# Reading an antibody interface on an Hpt domain-containing protein

The starting design is an antibody Fv that sits against a mostly helical surface of its target, an Hpt domain-containing protein from Nisaea.

Target sequence: MTDGDLRQAFLALRDEFLEICRGRIGVIERNWSEITSGSDDAKNPEALEFVKREAHTIAGTSGTYGYADVSKSAKELEVLCIRLMDQGVSDMDDAQKEELAAAVTSLLEESTRMFADPEIGTVPF

Starting design: VH: QVQLVQSGAEVKKPGASVKVSCKAFGYTFTSYYIHWVRQAPGQGLEWVGWIDPKRGRTRYAQKFQGRVTMTRDTSISTAYMELSRLRSDDTAVYYCARQDLLSIYPYFDYWGQGTMVTVSS VL: DIQMTQSPSSVSASVGDRVTIACQASQSISFYLNWYQQRPGKAPQLLIYKASTLHSGVPSRFSGSGSGTDFTLTINSLQPEDFATYYCQQLYLLPATFGGGTKLEIK

A model of the two together, with the target as the first chain:
């Protein structure tokens, strides 16, 4: 197996990761929208749990393909979700709501950059 | 409120260069990609490329590679497209348009008014 | 590059009619399909993104449908201000590509 063959196999896995990641970001966006709408605070713990789980997976898998900014934003979002869930979601103050919004928007921006330019990642030799 | 304002019409000879500006108002300039799209008279829309104003990264359509340079000045919220070695078939209206980075479904929600570039001898 | 084929290239219709415009991609683009309206002498304006989501301020008589390769823009109860050229556009993969346009004339 040549280095060219290994590179092609890696890029195929990267492209599959990108397609799956679009779905994971979609889950985050939908659940965050439900939280910010405020229409049913009783669902906030479940919505945050979905955001946390997707953020955890994105952080780990995006790092594999060299998307460091996505991985960092996703990890920060995961950590924030854990903290808010431990405190109780109904007890979020305005500063914490702003912090959640900032973490989600950071991940959305970095993910959109990744999707627009997959070549910013790395290919191992 | 959100507005993209482009520089005025240009008339150029073949072989010259043109630089079109696109000034952003009413939003955080570095949070949106700027795309450039052109439209020859009576024709459809053709994508030229994009710039990430925050990081300065660019991508160009293959047919423009080597002739187009996209830049920006974040201090005045302005993007630029320079096209060199102009030919008569570069005659078109050149639009800038922004892409919201907060949506993973990319679309161009606001467009500049267009800049007519005419290339004739 | 992904080619976008739009049909018809032009259509004449009366106020109150229902008009359907088709757009076909040369390969699957999932839901990454946008529709733009361009009035004469003006820049394009976003109508629909994500195949079926109306942009803010777009009248509900506009609707979009489809996924994969086949997409449709529908205008119910056509109004005089709907005289324009309509473009579909994909941004699933670079380069972004547009359909050839559909010119809608109102009688």
């Amino acid at each position: 197996m040549t280095d060219g063959d290994l590179r092609q196999a890696f890029l195929a896995l990267r492209d599959e990761f990108l397609e799956i990641c679009r779905g994971r970001i979609g889950v985050i966006e939908r659940n965050w929208s439900e939280i910010t709408s405020g229409s049913d605070d009783a669902k906030n713990p479940e919505a945050l749990e979905f955001v946390k789980r997707e953020a955890h997976t994105i952080a780990g898998t995006s790092g594999t393909y060299g998307y460091a900014d996505v991985s960092k934003s996703a990890k920060e979002l995961e950590v924030l979700c854990i903290r808010l869930m431990d405190q109780g979601v109904s007890d979020m103050d305005d500063a914490q709501k702003e912090e959640l919004a900032a973490a989600v928007t950071s991940l959305l921006e970095e993910s959109t950059r990744m999707f627009a330019d997959p070549e910013i990642g790395t290919v191992p030799f | 409120q959100v507005q993209l304002v482009q520089s005025g019409a240009e008339v150029k000879k073949p072989g010259a260069s043109v630089k079109v500006s696109c000034k952003a108002f009413g939003y955080t300039f570095t949070s949106y990609y700027i795309h450039w799209v052109r439209q020859a008279p009576g024709q459809g829309l053709e994508w030229v490329g994009w710039i990430d104003p925050k990081r300065g990264r660019t991508r160009y359509a293959q047919k423009f590679q080597g002739r187009v340079t996209m830049t920006r000045d974040t201090s005045i919220s302005t993007a630029y497209m320079e096209l060199s070695r102009l030919r008569s078939d570069d005659t078109a209206v050149y639009y800038c348009a922004r892409q919201d980075l907060l949506s993973i479904y990319p679309y161009f929600d606001y467009w500049g008014q267009g800049t007519m570039v005419t290339v004739s001898s | 590059d992904i080619q976008m084929t739009q049909s018809p290239s032009s259509v004449s219709a009366s106020v109150g009619d229902r008009v359907t415009i088709a757009c076909q991609a040369s390969q699957s683009i999932s839901f990454y399909l946008n529709w733009y309206q361009q009035r004469p002498g003006k820049a394009p304006q976003l109508l629909i993104y994500k195949a079926s989501t109306l942009h803010s301020g777009v009248p509900s008589r506009f609707s979009g449908s489809g996924s994969g390769t086949d997409f449709t823009l529908t205008i119910n109860s056509l109004q005089p201000e709907d005289f324009a050229t309509y473009y579909c556009q994909q941004l699933y993969l670079l380069p972004a590509t547009f359909g050839g346009g559909t010119k809608l004339e109102i009688k």

All structures here are computed, so read every binding effect as a prediction rather than a measurement. Numbering runs sequentially along each chain, without an antibody numbering scheme.

In CDR-H3, heavy-chain L101 and L102 lie along the target helix bearing T105, E109 and T112, while heavy-chain I104 rests against target R22, I25 and F115. CDR-H2 supplies salt bridges, pairing heavy-chain D52 with target R113, R55 with target D69 and E110, and R59 with target D117. Light-chain Y32 and Y92 hydrogen-bond to target R22 and E19, respectively.

Each mutant is made from the best design so far and compared with it. Only improvements are carried forward.

## The CDR-H3 and CDR-L3 loops

Heavy-chain S103 only grazes target T112. Would S103W disrupt binding to the target?

Prediction: Yes, severely. The mutant cannot be placed on the target with confidence, so its contacts are unknown. Tryptophan may be too large for this spot.

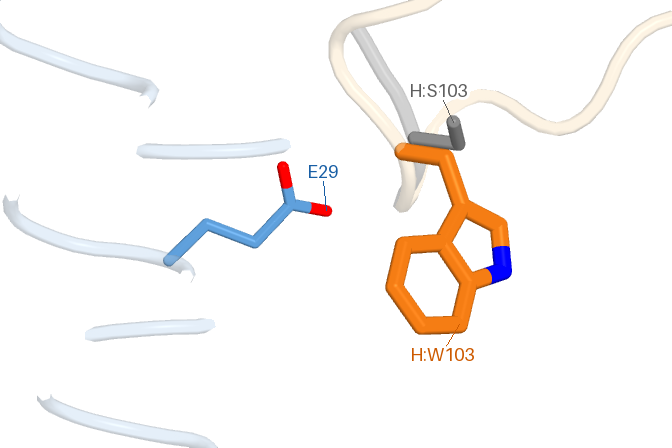
Heavy-chain S103W is shown with target E29, with the old side chain in gray, the new one in orange and the target in blue. Only one of the repeated predictions is pictured each time, with dashes for its possible hydrogen bonds; some don't hold up in repeat predictions, and the text doesn't count them.

Heavy-chain L101 lies against target E109 and T112 and makes a backbone hydrogen bond to T112. How would L101I affect recognition of the target?

Prediction: Recognition suffers greatly, and no reliable binding arrangement emerges. Isoleucine is as large and oily as leucine but branches closer to the backbone, which suggests that shape matters here.

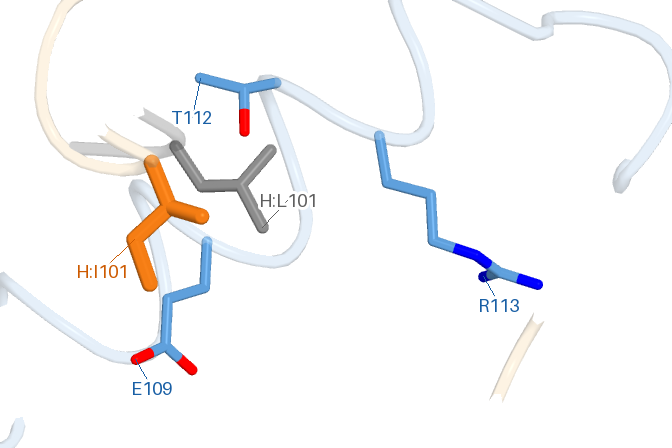
Heavy-chain L101I is shown with target E109, T112 and R113.

Suppose the same leucine, beside target E109 and T112, undergoes heavy-chain L101P instead. Which direction would binding move?

Prediction: Sharply downward, most likely. The complex has no dependable geometry. Proline restricts the backbone and lacks an amide hydrogen, so it could upset the loop as well as lose leucine's packing.

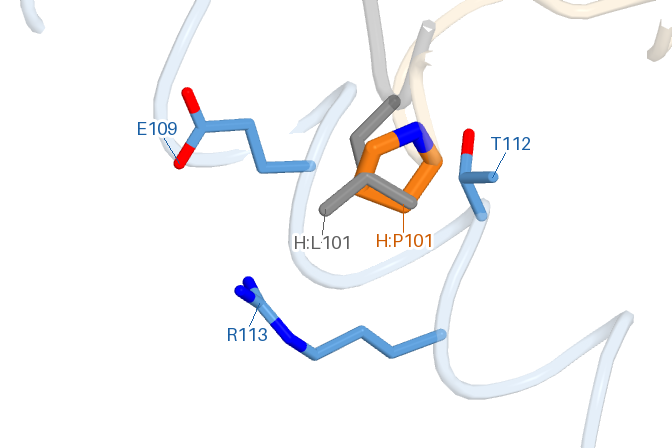
Heavy-chain L101P is laid onto the earlier design's pose, beside target E109, T112 and R113.

Next door, heavy-chain L102 rests on target T105 and E109. Does L102R compromise binding?

Prediction: It doesn't; it strengthens it, and L102R is carried forward. Arginine keeps both contacts, and heavy-chain L101 now also reaches target R113. A positive charge plausibly suits the neighbourhood of acidic E109, although no salt bridge appears.

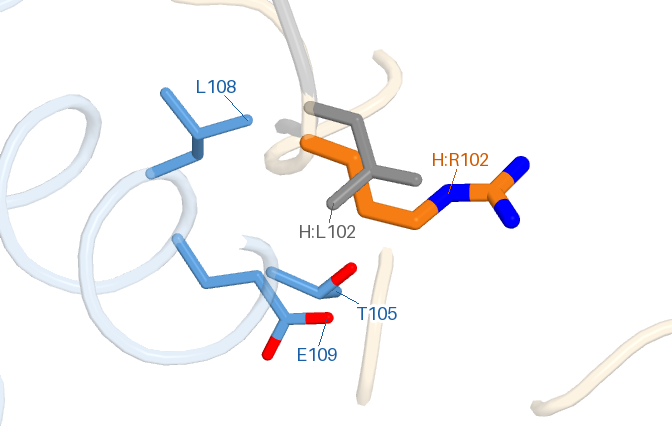
Heavy-chain L102R is shown with target T105, L108 and E109.

Light-chain Y92 now leans on target E19 and R22, hydrogen-bonding to E19. Would you call a Y92W mutant a stronger or weaker binder?

Prediction: Neither; it is comparable, and tyrosine stays. Tryptophan keeps the R22 contact but loses E19. Changes elsewhere, including a hydrogen bond from heavy-chain S31 to target E109, may offset the loss.

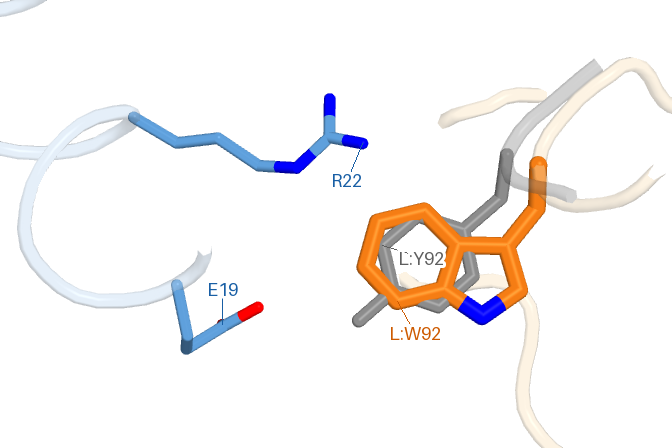
Light-chain Y92W is shown with target E19 and R22.

In the best design so far, heavy-chain S103 makes a backbone hydrogen bond to target T112. Is binding impaired by S103F?

Prediction: No, it is preserved, though without a gain. Phenylalanine just brushes target E29 and T112. Among other shifts, heavy-chain S31 gains a hydrogen bond to target E109 and light-chain Y92 loses its bond to target E19. Position 103 apparently accommodates a single ring more easily than tryptophan's fused pair.

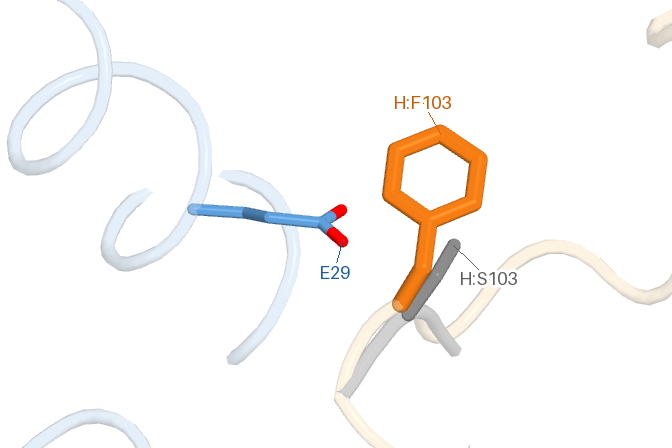
Heavy-chain S103F is shown with target E29.

## CDR-H1 and CDR-H2 beside target E109 and R113

Heavy-chain D52 forms a salt bridge with target R113. Would D52R disrupt binding?

Prediction: Yes, badly, and the mutant finds no convincing placement. The likely cause is charge reversal: R113 loses its acidic partner and faces another positive group, with heavy-chain K54 and R55 already nearby.

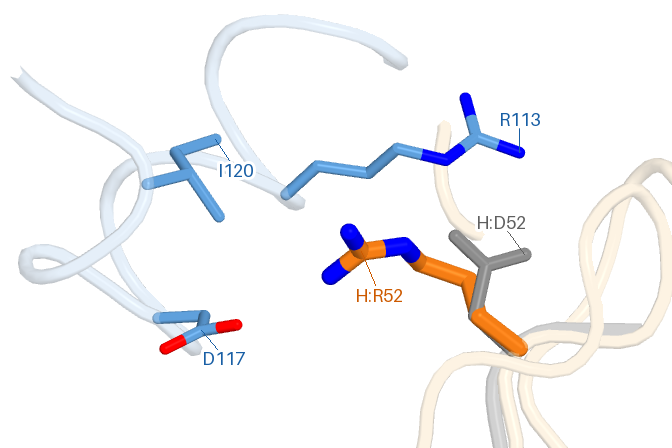
Heavy-chain D52R is laid onto the earlier design's pose, beside target R113, D117 and I120.

Heavy-chain S31 makes only glancing contact with target E109. What would S31K do to recognition?

Prediction: Recognition looks essentially the same, so serine stays. Lysine forms a salt bridge with E109, but the cost of shedding water and ordering a flexible side chain may cancel the attraction.

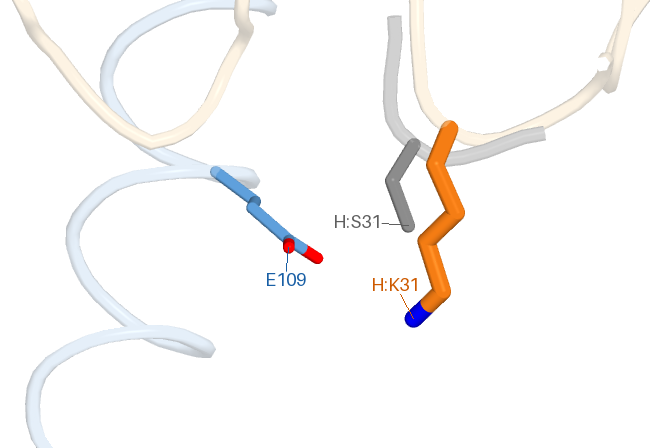
Heavy-chain S31K is shown with target E109.

Heavy-chain Y33 sits against target R113 and A116. If the best design so far acquires Y33W, which way does binding move?

Prediction: Far downward, most likely. Tryptophan contacts target T112 and R113, and the antibody shifts. Heavy-chain R57 gains salt bridges to target D69 and E110, but heavy-chain D52 loses its bridge to R113. The larger ring seems to force a poorer fit.

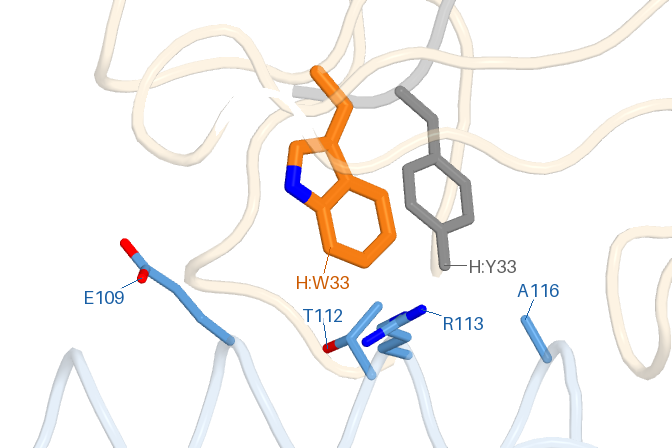
Heavy-chain Y33W is shown with target E109, T112, R113 and A116.

Return to heavy-chain S31, just within reach of target E109. Can you tell whether S31D compromises binding?

Prediction: Yes, binding is compromised. Aspartate puts a negative charge close to E109, and repulsion probably explains the loss. A position can penalize one charge without rewarding its opposite.

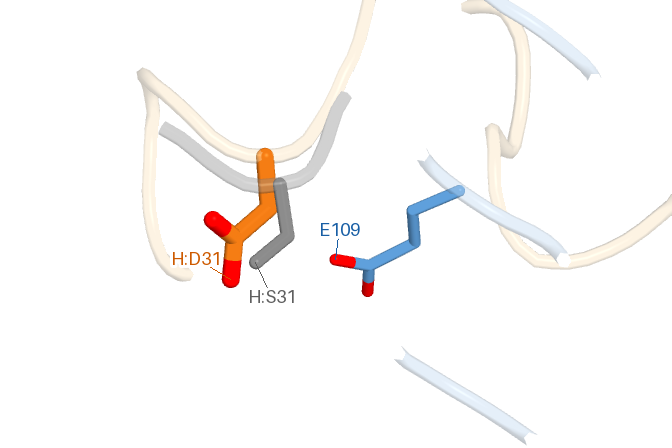
Heavy-chain S31D is shown with target E109.

## Along CDR-H3

Heavy-chain Y105 lightly touches target G26 and E29. Would Y105R make a stronger or weaker binder?

Prediction: Much weaker, with no trustworthy model of the complex. Tyrosine's sparse target contacts do not explain so large a loss, though its ring might support the loop's shape.

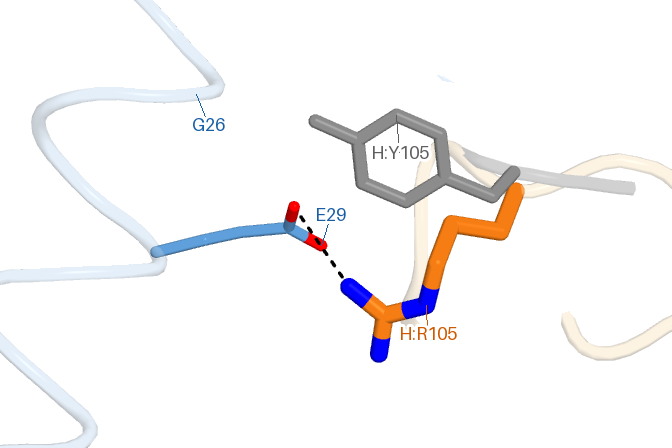
Heavy-chain Y105R is shown with target G26 and E29.

Heavy-chain L101 now nestles against target E109, T112 and R113, keeping its backbone hydrogen bond to T112. Is binding impaired by L101E?

Prediction: Yes, heavily, and the mutant's position is uncertain. Glutamate could in principle pair with R113, but it probably sacrifices nonpolar packing and brings a like charge toward E109.

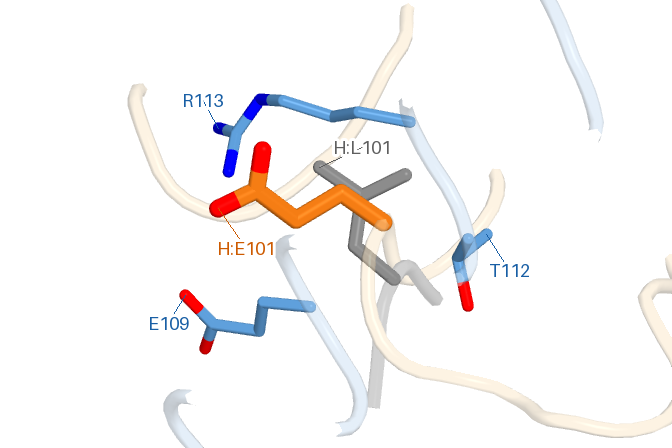
Heavy-chain L101E is laid onto the earlier design's pose, beside target E109, T112 and R113.

Would heavy-chain L101N, an uncharged replacement facing those same target residues, disrupt binding?

Prediction: Yes, severely, again without a reliable placement. Since isoleucine, proline, glutamate and asparagine all fare poorly, the site appears to need both leucine's shape and its nonpolar character.

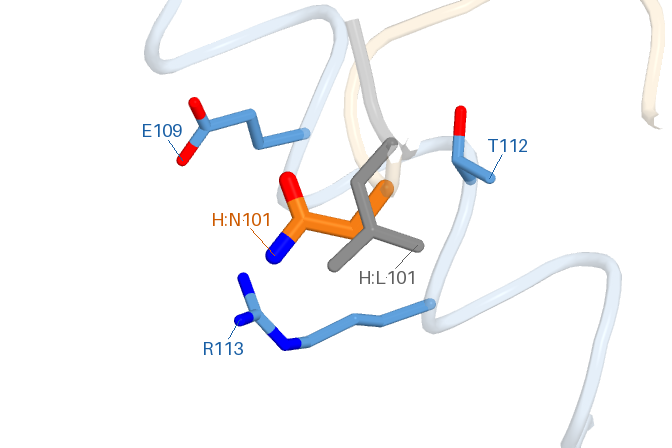
Heavy-chain L101N is laid onto the earlier design's pose, beside target E109, T112 and R113.

## The loops surrounding CDR-H3

Heavy-chain R55 bridges to target D69 and E110 while lying against the like-charged R113. Light-chain Y92 contacts target E19 and R22. How would heavy-chain R55N + light-chain Y92E affect recognition?

Prediction: Recognition looks about the same, and the pair is not kept. Neither new residue holds a steady target contact, and light-chain Y32 loses its packing against target R22. Heavy-chain K54 gains a salt bridge to target E110, which may compensate, as may reduced repulsion near R113. The effects of the two replacements cannot be separated.

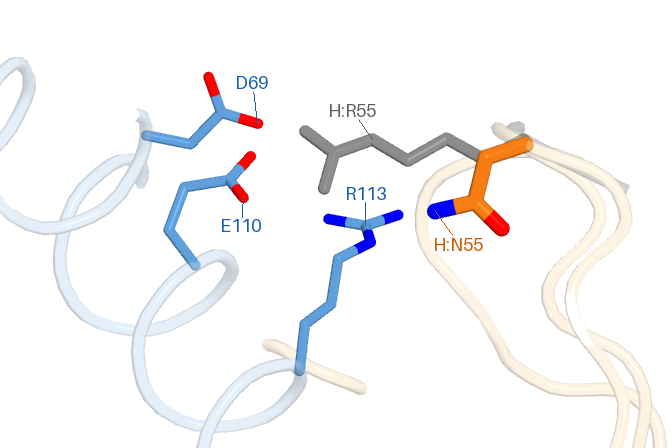
Heavy-chain R55N is shown with target D69, E110 and R113.

Light-chain L94 skims target A116. If the best design so far takes on L94P, where does binding go?

Prediction: Upward, most likely, and L94P is carried forward. Proline lightly meets target F115, A116 and P118. Its compact ring may suit this nonpolar patch or steady the loop.

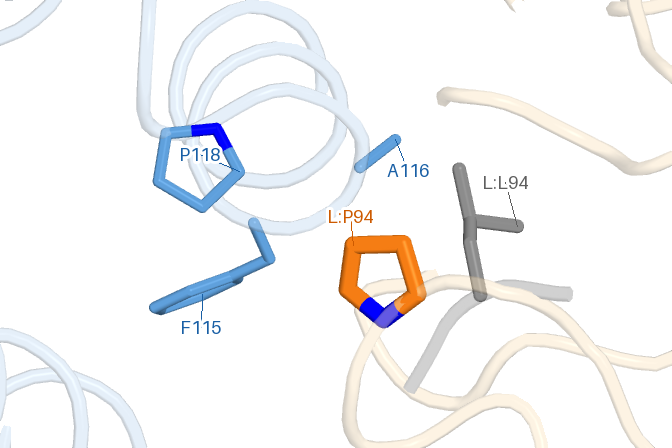
Light-chain L94P is shown with target F115, A116 and P118.

Heavy-chain S31 grazes target E109, while heavy-chain Y33 rests on target R113 and A116. Does S31T + Y33L compromise binding?

Prediction: It doesn't; it strengthens it, and both replacements are kept. Threonine still only brushes E109, and leucine makes slight contact with A116, so the contacts do not explain the gain. A smaller residue at 33 might ease the fit, consistent with Y33W, but neither replacement can be credited alone.

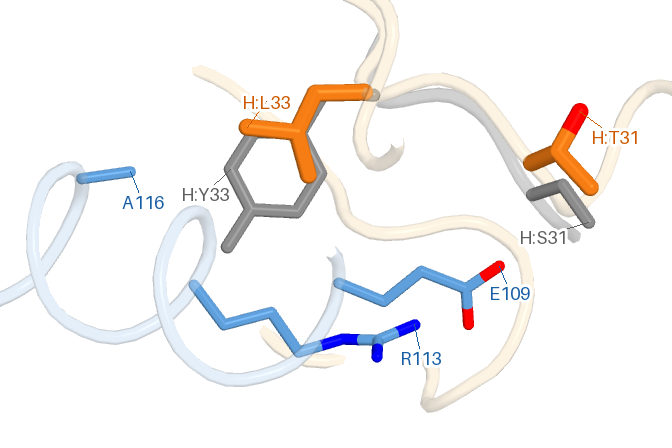
Heavy-chain S31T + Y33L is shown with target E109, R113 and A116.

Heavy-chain T31 has only a faint contact with target E109. Would you expect T31M to give a stronger or weaker binder?

Prediction: Neither; it is comparable, and threonine stays. Methionine makes no lasting target contact, suggesting that the touch on E109 contributes little.

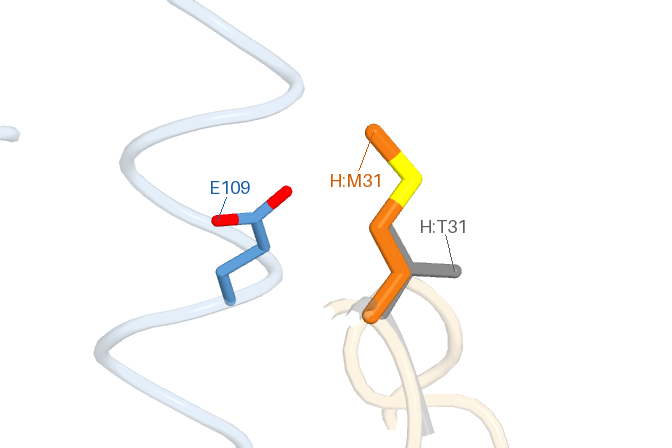
Heavy-chain T31M is shown with target E109.

## The whole interface

The best design in this series carries heavy-chain S31T + Y33L + L102R and light-chain L94P. It is predicted to bind far better than the starting design, and its interface is modelled with confidence.

Final design: VH: QVQLVQSGAEVKKPGASVKVSCKAFGYTFTTYLIHWVRQAPGQGLEWVGWIDPKRGRTRYAQKFQGRVTMTRDTSISTAYMELSRLRSDDTAVYYCARQDLRSIYPYFDYWGQGTMVTVSS VL: DIQMTQSPSSVSASVGDRVTIACQASQSISFYLNWYQQRPGKAPQLLIYKASTLHSGVPSRFSGSGSGTDFTLTINSLQPEDFATYYCQQLYLPPATFGGGTKLEIK

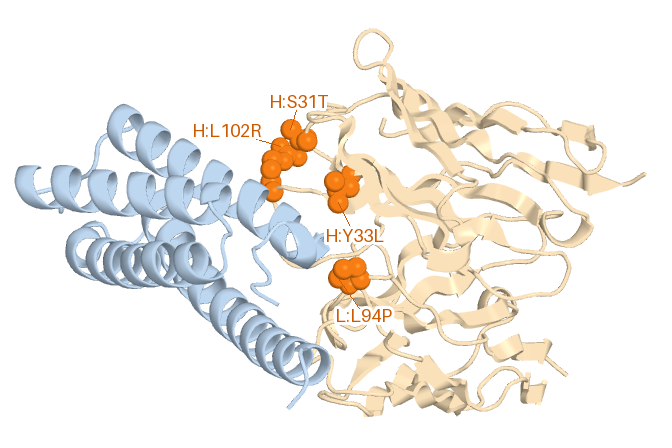
The whole final complex is shown with the target in pale blue, the binder in pale orange and the side chains that differ from the start as orange spheres.

The predictions favor a CDR-H3 that fits closely along the target helix bearing E109 and T112, with leucine at heavy-chain 101, arginine at 102 and tyrosine retained at 105. They also favor an acidic heavy-chain D52 opposite target R113 and a compact light-chain P94 against target A116 and P118. Heavy-chain W50 and I104 add packing, and heavy-chain R57 and R59 pair with target D117, although no mutant tests these positions.

Heavy-chain T31 and L33 are favored as a pair. Position 31 otherwise has some latitude, as do heavy-chain 55 and light-chain 92, so an extra salt bridge or hydrogen bond need not improve predicted binding. On the heavy chain, the predictions argue against tryptophan at 33 or 103, arginine at 52 or 105, aspartate at 31, and every tested departure from L101.